# Mutating a minibinder against an anti-sigma factor antagonist

The target is an anti-sigma factor antagonist from Bacillaceae.

Target sequence: MIKTIQEQDGWVKVQLEGDIYFEEASIIREQLIKYAESGCVYFDFDFSNVTSLDSSGLGVLTAIYKRAAEHNGQVKISNPQGPVKEIFEFTKLDGLFRVEEN

Starting binder sequence: SKSVSEEISELIFSLFKALIEIKGEARKKKKKKELEEAKKRLESLKPSKEAEEELKRALRYLKIAMEAIKILEADNQ

In silico complex, binder last:
Amino acid sequence: MIKTIQEQDGWVKVQLEGDIYFEEASIIREQLIKYAESGCVYFDFDFSNVTSLDSSGLGVLTAIYKRAAEHNGQVKISNPQGPVKEIFEFTKLDGLFRVEEN
Amino acid sequence: SKSVSEEISELIFSLFKALIEIKGEARKKKKKKELEEAKKRLESLKPSKEAEEELKRALRYLKIAMEAIKILEADNQ
Repeated sequence: MIKTIQEQDGWVKVQLEGDIYFEEASIIREQLIKYAESGCVYFDFDFSNVTSLDSSGLGVLTAIYKRAAEHNGQVKISNPQGPVKEIFEFTKLDGLFRVEEN
Repeated sequence: SKSVSEEISELIFSLFKALIEIKGEARKKKKKKELEEAKKRLESLKPSKEAEEELKRALRYLKIAMEAIKILEADNQ
């Protein structure tokens, strides 16, 4: 779920936590589409506390990436863990997202 | 030579990239067909006991990725 959303230095910084399934993904989509429609093109997702991600979560992330990329923006993914890291590696989406580990 | 799992990972990435960066319907349709054919090849494999867990993991991730692609397509409309 979304723990925090803050605009800092031209970035929408989103802290996520727990499981990101259909209901969580729907809320993320609704909230972040509003930022994208207002002109925000830089998104930084903190995955440090995300335990699991299904197709709904993955689909929403790629949809947000597509909108940002269409406007020469960027999506960062910080500290994916466990099965989330595995799905990013399997799909090679770390070649589209800027995946960072600290 | 590449494993079937690596071929599928590359096809999945190509399809995500085509949906995100390229708007050609013919290229998108061709990539979807290639992915369906690769999926059938993966499902038809008869793995050794040593490779069985790897195949199960690949099938699980493939299902997740294909469903996410459908969600991305719906969002484009």

Every structure and effect described here comes from a computational prediction, and nothing was measured in the lab.

## Helices 1 and 3 of the binder

The first variant carries R57Y, on helix 3, and computed binding goes down sharply. In the starting design, binder Arg57 only grazes target Glu86, yet with tyrosine there the model cannot place the binder reliably. A positive charge near that glutamate may be useful, although so light a contact hardly explains so large a loss.

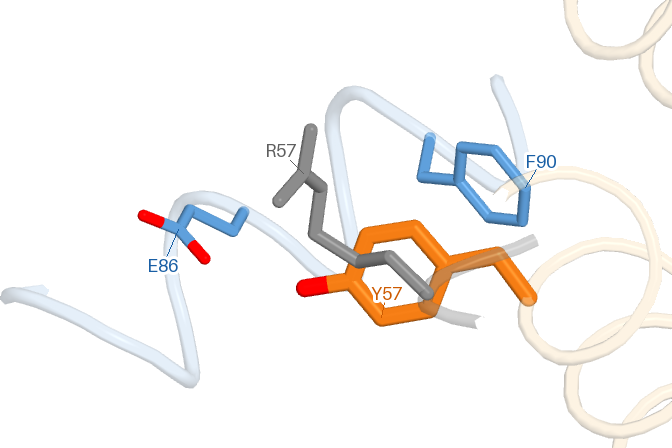
R57Y near target Glu86 and Phe90, with the old side chain in gray, the new one in orange and target residues in blue. These views use one predicted model apiece and draw its polar contacts as dashes; the discussion ignores those that don't recur across predictions.

F16S, on helix 1, is strongly disfavored by the calculation. The ring of binder Phe16 rests against target Thr62 and Leu93, whereas the serine variant has no dependable binding position. A small polar side chain probably leaves this largely nonpolar patch uncovered.

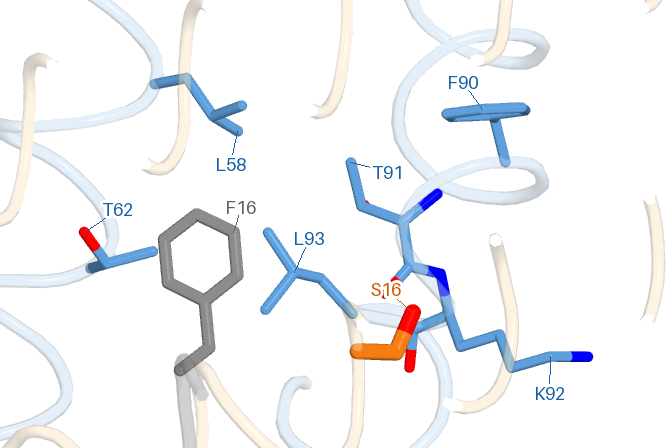
F16S overlaid on the parent's pose, with target Leu58, Thr62, Phe90, Thr91, Lys92 and Leu93.

With I71L, on helix 3, predicted affinity rises. Binder Ile71 lies against target Ser56 and Gly59, while leucine only brushes Ser55 and Ser56. The new contacts appear elsewhere: binder Ile8 and Leu62 meet target Phe90, and binder Ile64 reaches target Asp54, although binder Asn76 stops packing against target Lys66. Leucine branches farther from the backbone than isoleucine, which may let the helices settle differently. This variant becomes the parent sequence, on which further mutations are made.

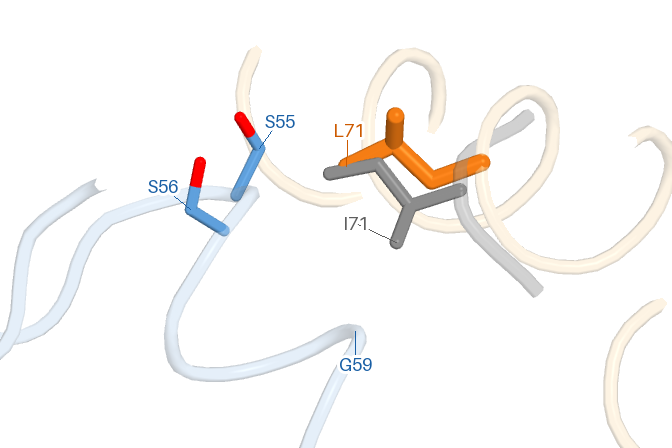
I71L beside target Ser55, Ser56 and Gly59.

Predicted affinity is lower with L62F, also on helix 3. Binder Leu62 sits against target Phe90, but phenylalanine hardly reaches that ring. Binder Ile8 also loses Phe90, and binder Ser9 loses target Lys92. Neighboring aromatic rings need a suitable geometry to stack, and here the larger side chain seems to disturb the packing.

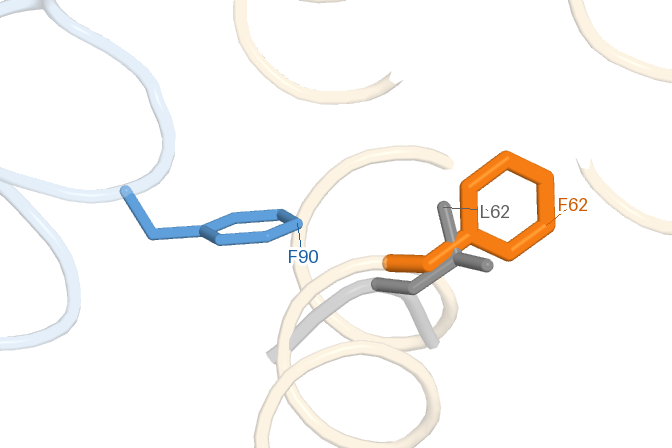
L62F next to target Phe90.

## The target's Leu93 patch and Ser55 edge

F16D makes the design much less likely to bind, by the model. In the parent sequence, binder Phe16 contacts target Thr62, Thr91 and Leu93; with aspartate, no convincing complex emerges. The ring's packing is gone, and burying a carboxylate here would probably add the cost of stripping away its water.

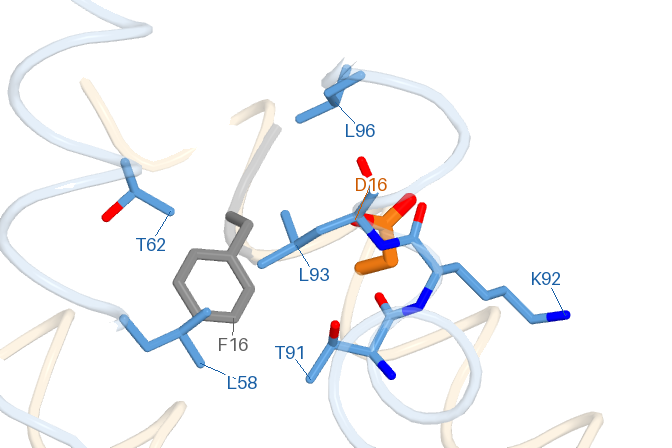
F16D overlaid on the parent's pose, with target Leu58, Thr62, Thr91, Lys92, Leu93 and Leu96.

On helix 3, L71S brings computed binding down. The light touch of binder Leu71 on target Ser55 and Ser56 gives way to no lasting contact. Among other shifts, binder Leu62 leaves target Phe90, binder Ile64 leaves target Asp54, and binder Lys28 comes close to the like charge of target Lys66. Leucine may therefore matter more for how the binder sits than for what it touches directly.

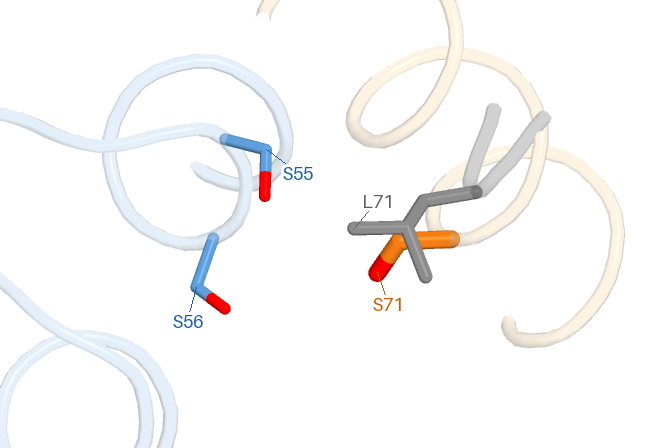
L71S beside target Ser55 and Ser56.

For F16M, predicted affinity falls steeply. Methionine is hydrophobic and fairly large, but when it replaces the binder's ring over target Thr62, Thr91 and Leu93, the model finds no trustworthy arrangement. Hydrophobicity alone appears insufficient, perhaps because a flexible chain cannot reproduce a flat, rigid surface.

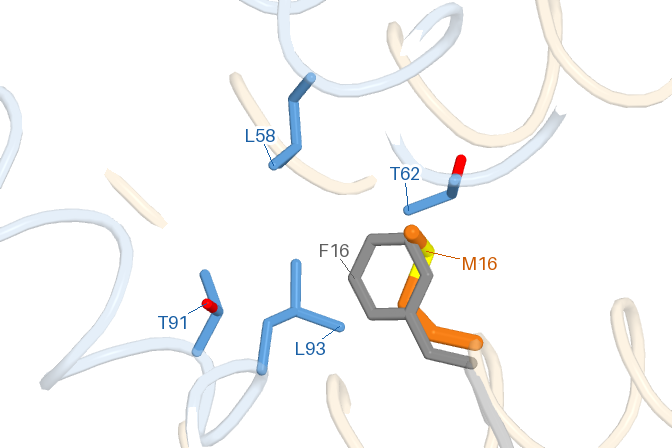
F16M among target Leu58, Thr62, Thr91 and Leu93.

E67L, on helix 3, leaves predicted affinity about the same. Binder Glu67 forms a hydrogen bond with target Ser55, and leucine packs against that serine instead, which may be an even trade. At target Phe90, binder Ala58 gains contact while binder Leu62 loses it. The parent sequence keeps Glu67.

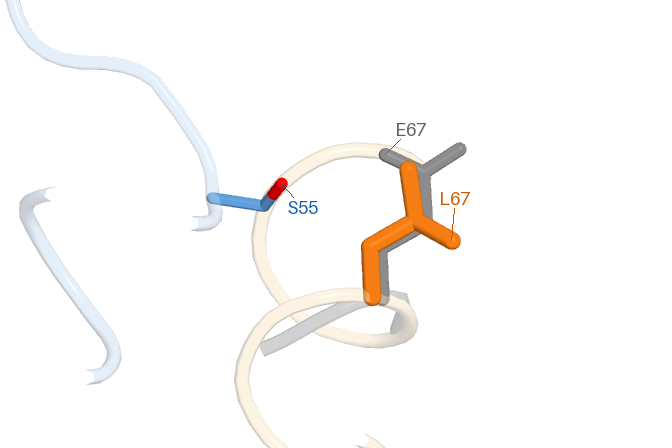
E67L next to target Ser55.

The F16W variant is heavily disfavored by the calculation. The binder's tryptophan keeps target Thr62 and Leu93, loses Thr91, and extends to Leu58 and Leu96. Meanwhile binder Glu10, Leu62 and Ile64 lose target Lys92, Phe90 and Asp54, respectively, despite gains at binder Ala58 and Leu71. The bigger ring may reach farther at the expense of the surrounding fit.

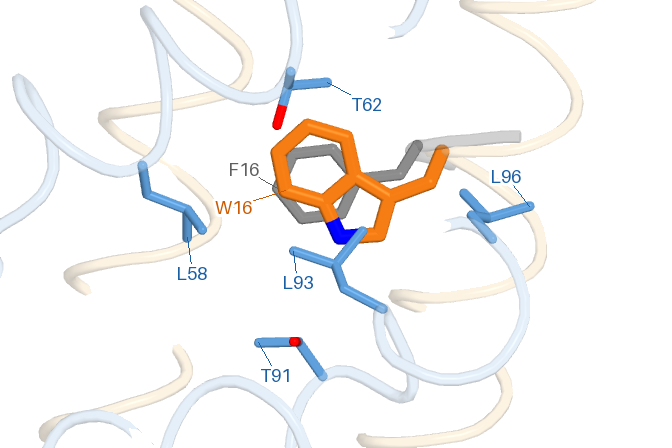
F16W among target Leu58, Thr62, Thr91, Leu93 and Leu96.

With E67A, computed binding goes down. Alanine cannot make binder Glu67's hydrogen bond to target Ser55 and is almost out of reach of that residue. Taken with E67L, this suggests that the position needs to engage the serine, through either a hydrogen bond or packing.

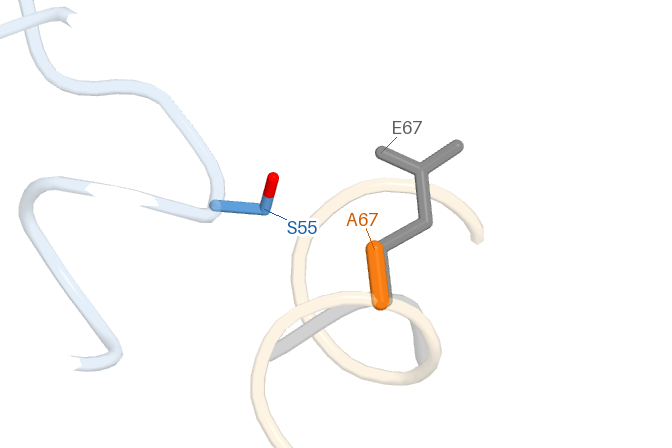
E67A next to target Ser55.

F16V lowers predicted affinity. The binder's valine retains target Leu93 but not Thr62 or Thr91, so it probably covers too little of the patch. Binder Phe13 picks up target Gly95, while binder Glu10, Leu62 and Ile64 lose target Lys92, Phe90 and Ile87, respectively.

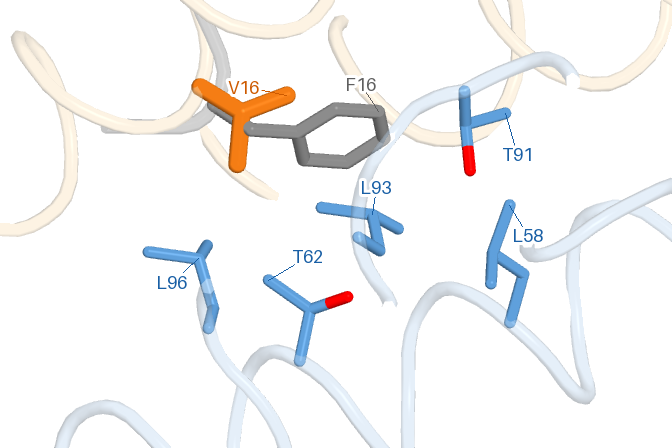
F16V among target Leu58, Thr62, Thr91, Leu93 and Leu96.

One turn along helix 1, L19E gives a variant that is far less likely to bind, by the model. Binder Leu19 only skims target Lys66. Glutamate could in principle pair with that lysine, but the binder's placement becomes uncertain. The contacts do not explain this; possibly leucine supports the packing of the binder's own helices.

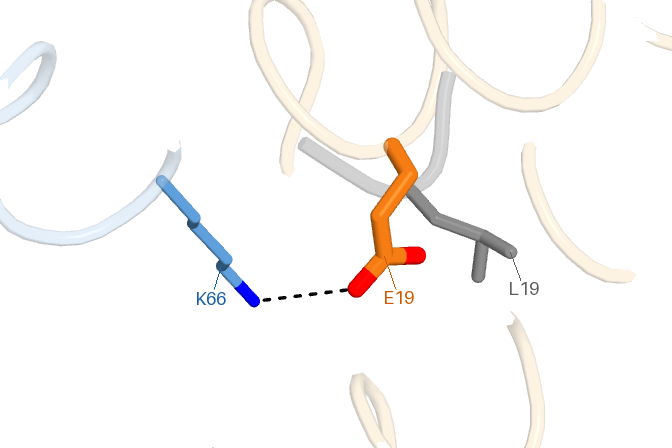
L19E near target Lys66.

Predicted affinity is much lower with F16I. Like valine, the binder's isoleucine holds target Leu93 and gives up Thr62 and Thr91, and binder Leu62 again loses target Phe90. Why it fares worse than valine is unclear from the contacts. Together, the variants at position 16 suggest that the site selects for phenylalanine's particular shape.

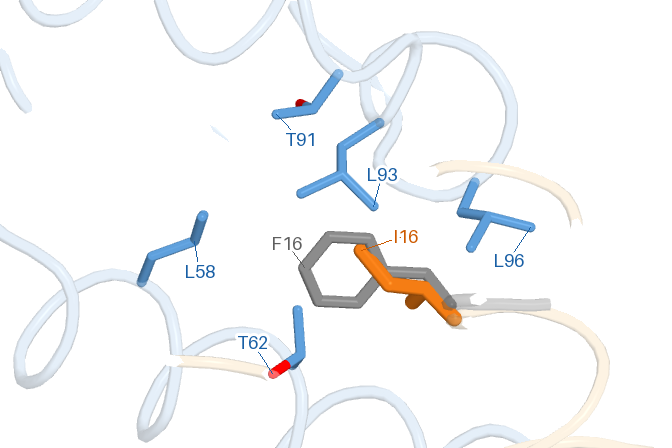
F16I among target Leu58, Thr62, Thr91, Leu93 and Leu96.

## Target Phe90 and positions beyond the contact surface

A58N, on helix 3, is favored by the calculation. Binder Ala58 scarcely reaches target Phe90, whereas the longer asparagine packs against it, with no contacts gained or lost elsewhere. A polar side chain can still offer a packing surface, and that is the likely benefit here. The parent sequence now carries A58N/I71L.

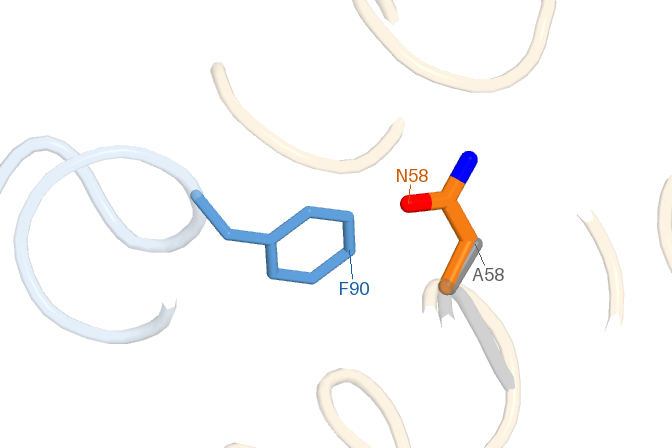
A58N next to target Phe90.

With I22G, in the binder's loop after helix 1, computed binding goes up. Neither isoleucine nor glycine has a persistent contact with the target, so the interface offers no direct explanation. Glycine allows backbone angles that isoleucine resists and may ease the turn. The mutation joins the parent sequence.

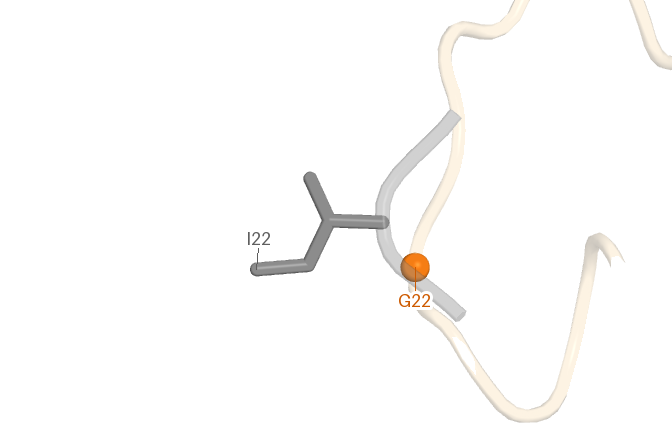
I22G in the binder's loop, with no target residue close enough to be drawn.

S44K, on binder helix 2, leaves computed binding essentially unchanged. Neither serine nor lysine engages the target, which probably explains why the added charge is tolerated. Binder Leu72 loses target Thr62 without evident cost, and the parent sequence keeps Ser44.

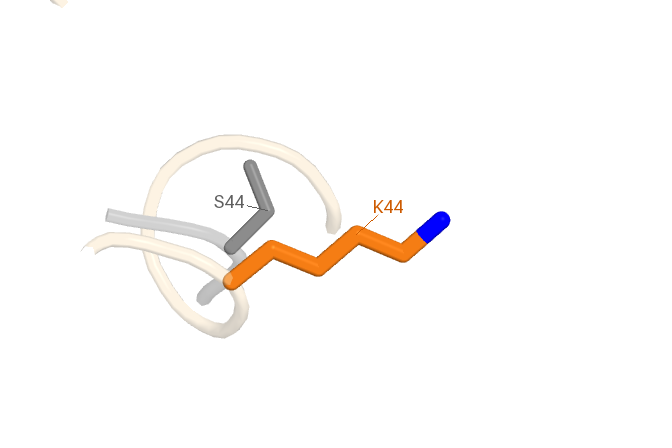
S44K on helix 2, with no target residue close enough to be drawn.

## The whole interface

The best design is I22G/A58N/I71L, whose predicted affinity is far higher than that of the starting design and whose interface is modelled with confidence.

Final binder sequence: SKSVSEEISELIFSLFKALIEGKGEARKKKKKKELEEAKKRLESLKPSKEAEEELKRNLRYLKIAMEAIKLLEADNQ

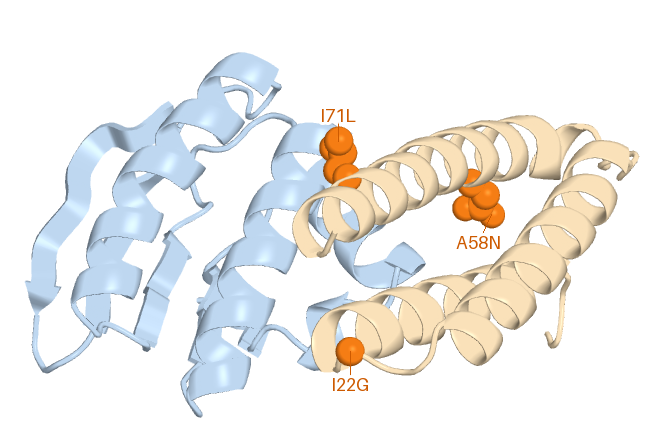
The final complex, with the target in pale blue, the binder in pale orange and the side chains that differ from the start as orange spheres.

The predictions favor a binder that lays helices 1 and 3 across a largely nonpolar surface. Position 16 needs phenylalanine over target Thr62, Thr91 and Leu93, since every replacement tried lowers computed binding. Target Phe90 is surrounded by binder Ile8, Ile12, Asn58, Tyr61 and Leu62, with asparagine preferred to alanine at 58 and leucine to phenylalanine at 62. At target Ser55, the model favors leucine at binder position 71 and a side chain long enough to bond or pack at 67, such as glutamate or leucine. Away from the target, it prefers glycine to isoleucine at loop position 22.

Polar links also mark the modelled interface, though no variant tests them. Binder Ser9, Tyr61 and Asn76 form hydrogen bonds with the target's Phe90 backbone, Glu86 and Lys66, respectively, and binder Asp75 forms a salt bridge with target Arg29. In the binder, the predictions argue against replacing Phe16, putting a small side chain at 67 or 71, and introducing glutamate at 19, tyrosine at 57 or phenylalanine at 62.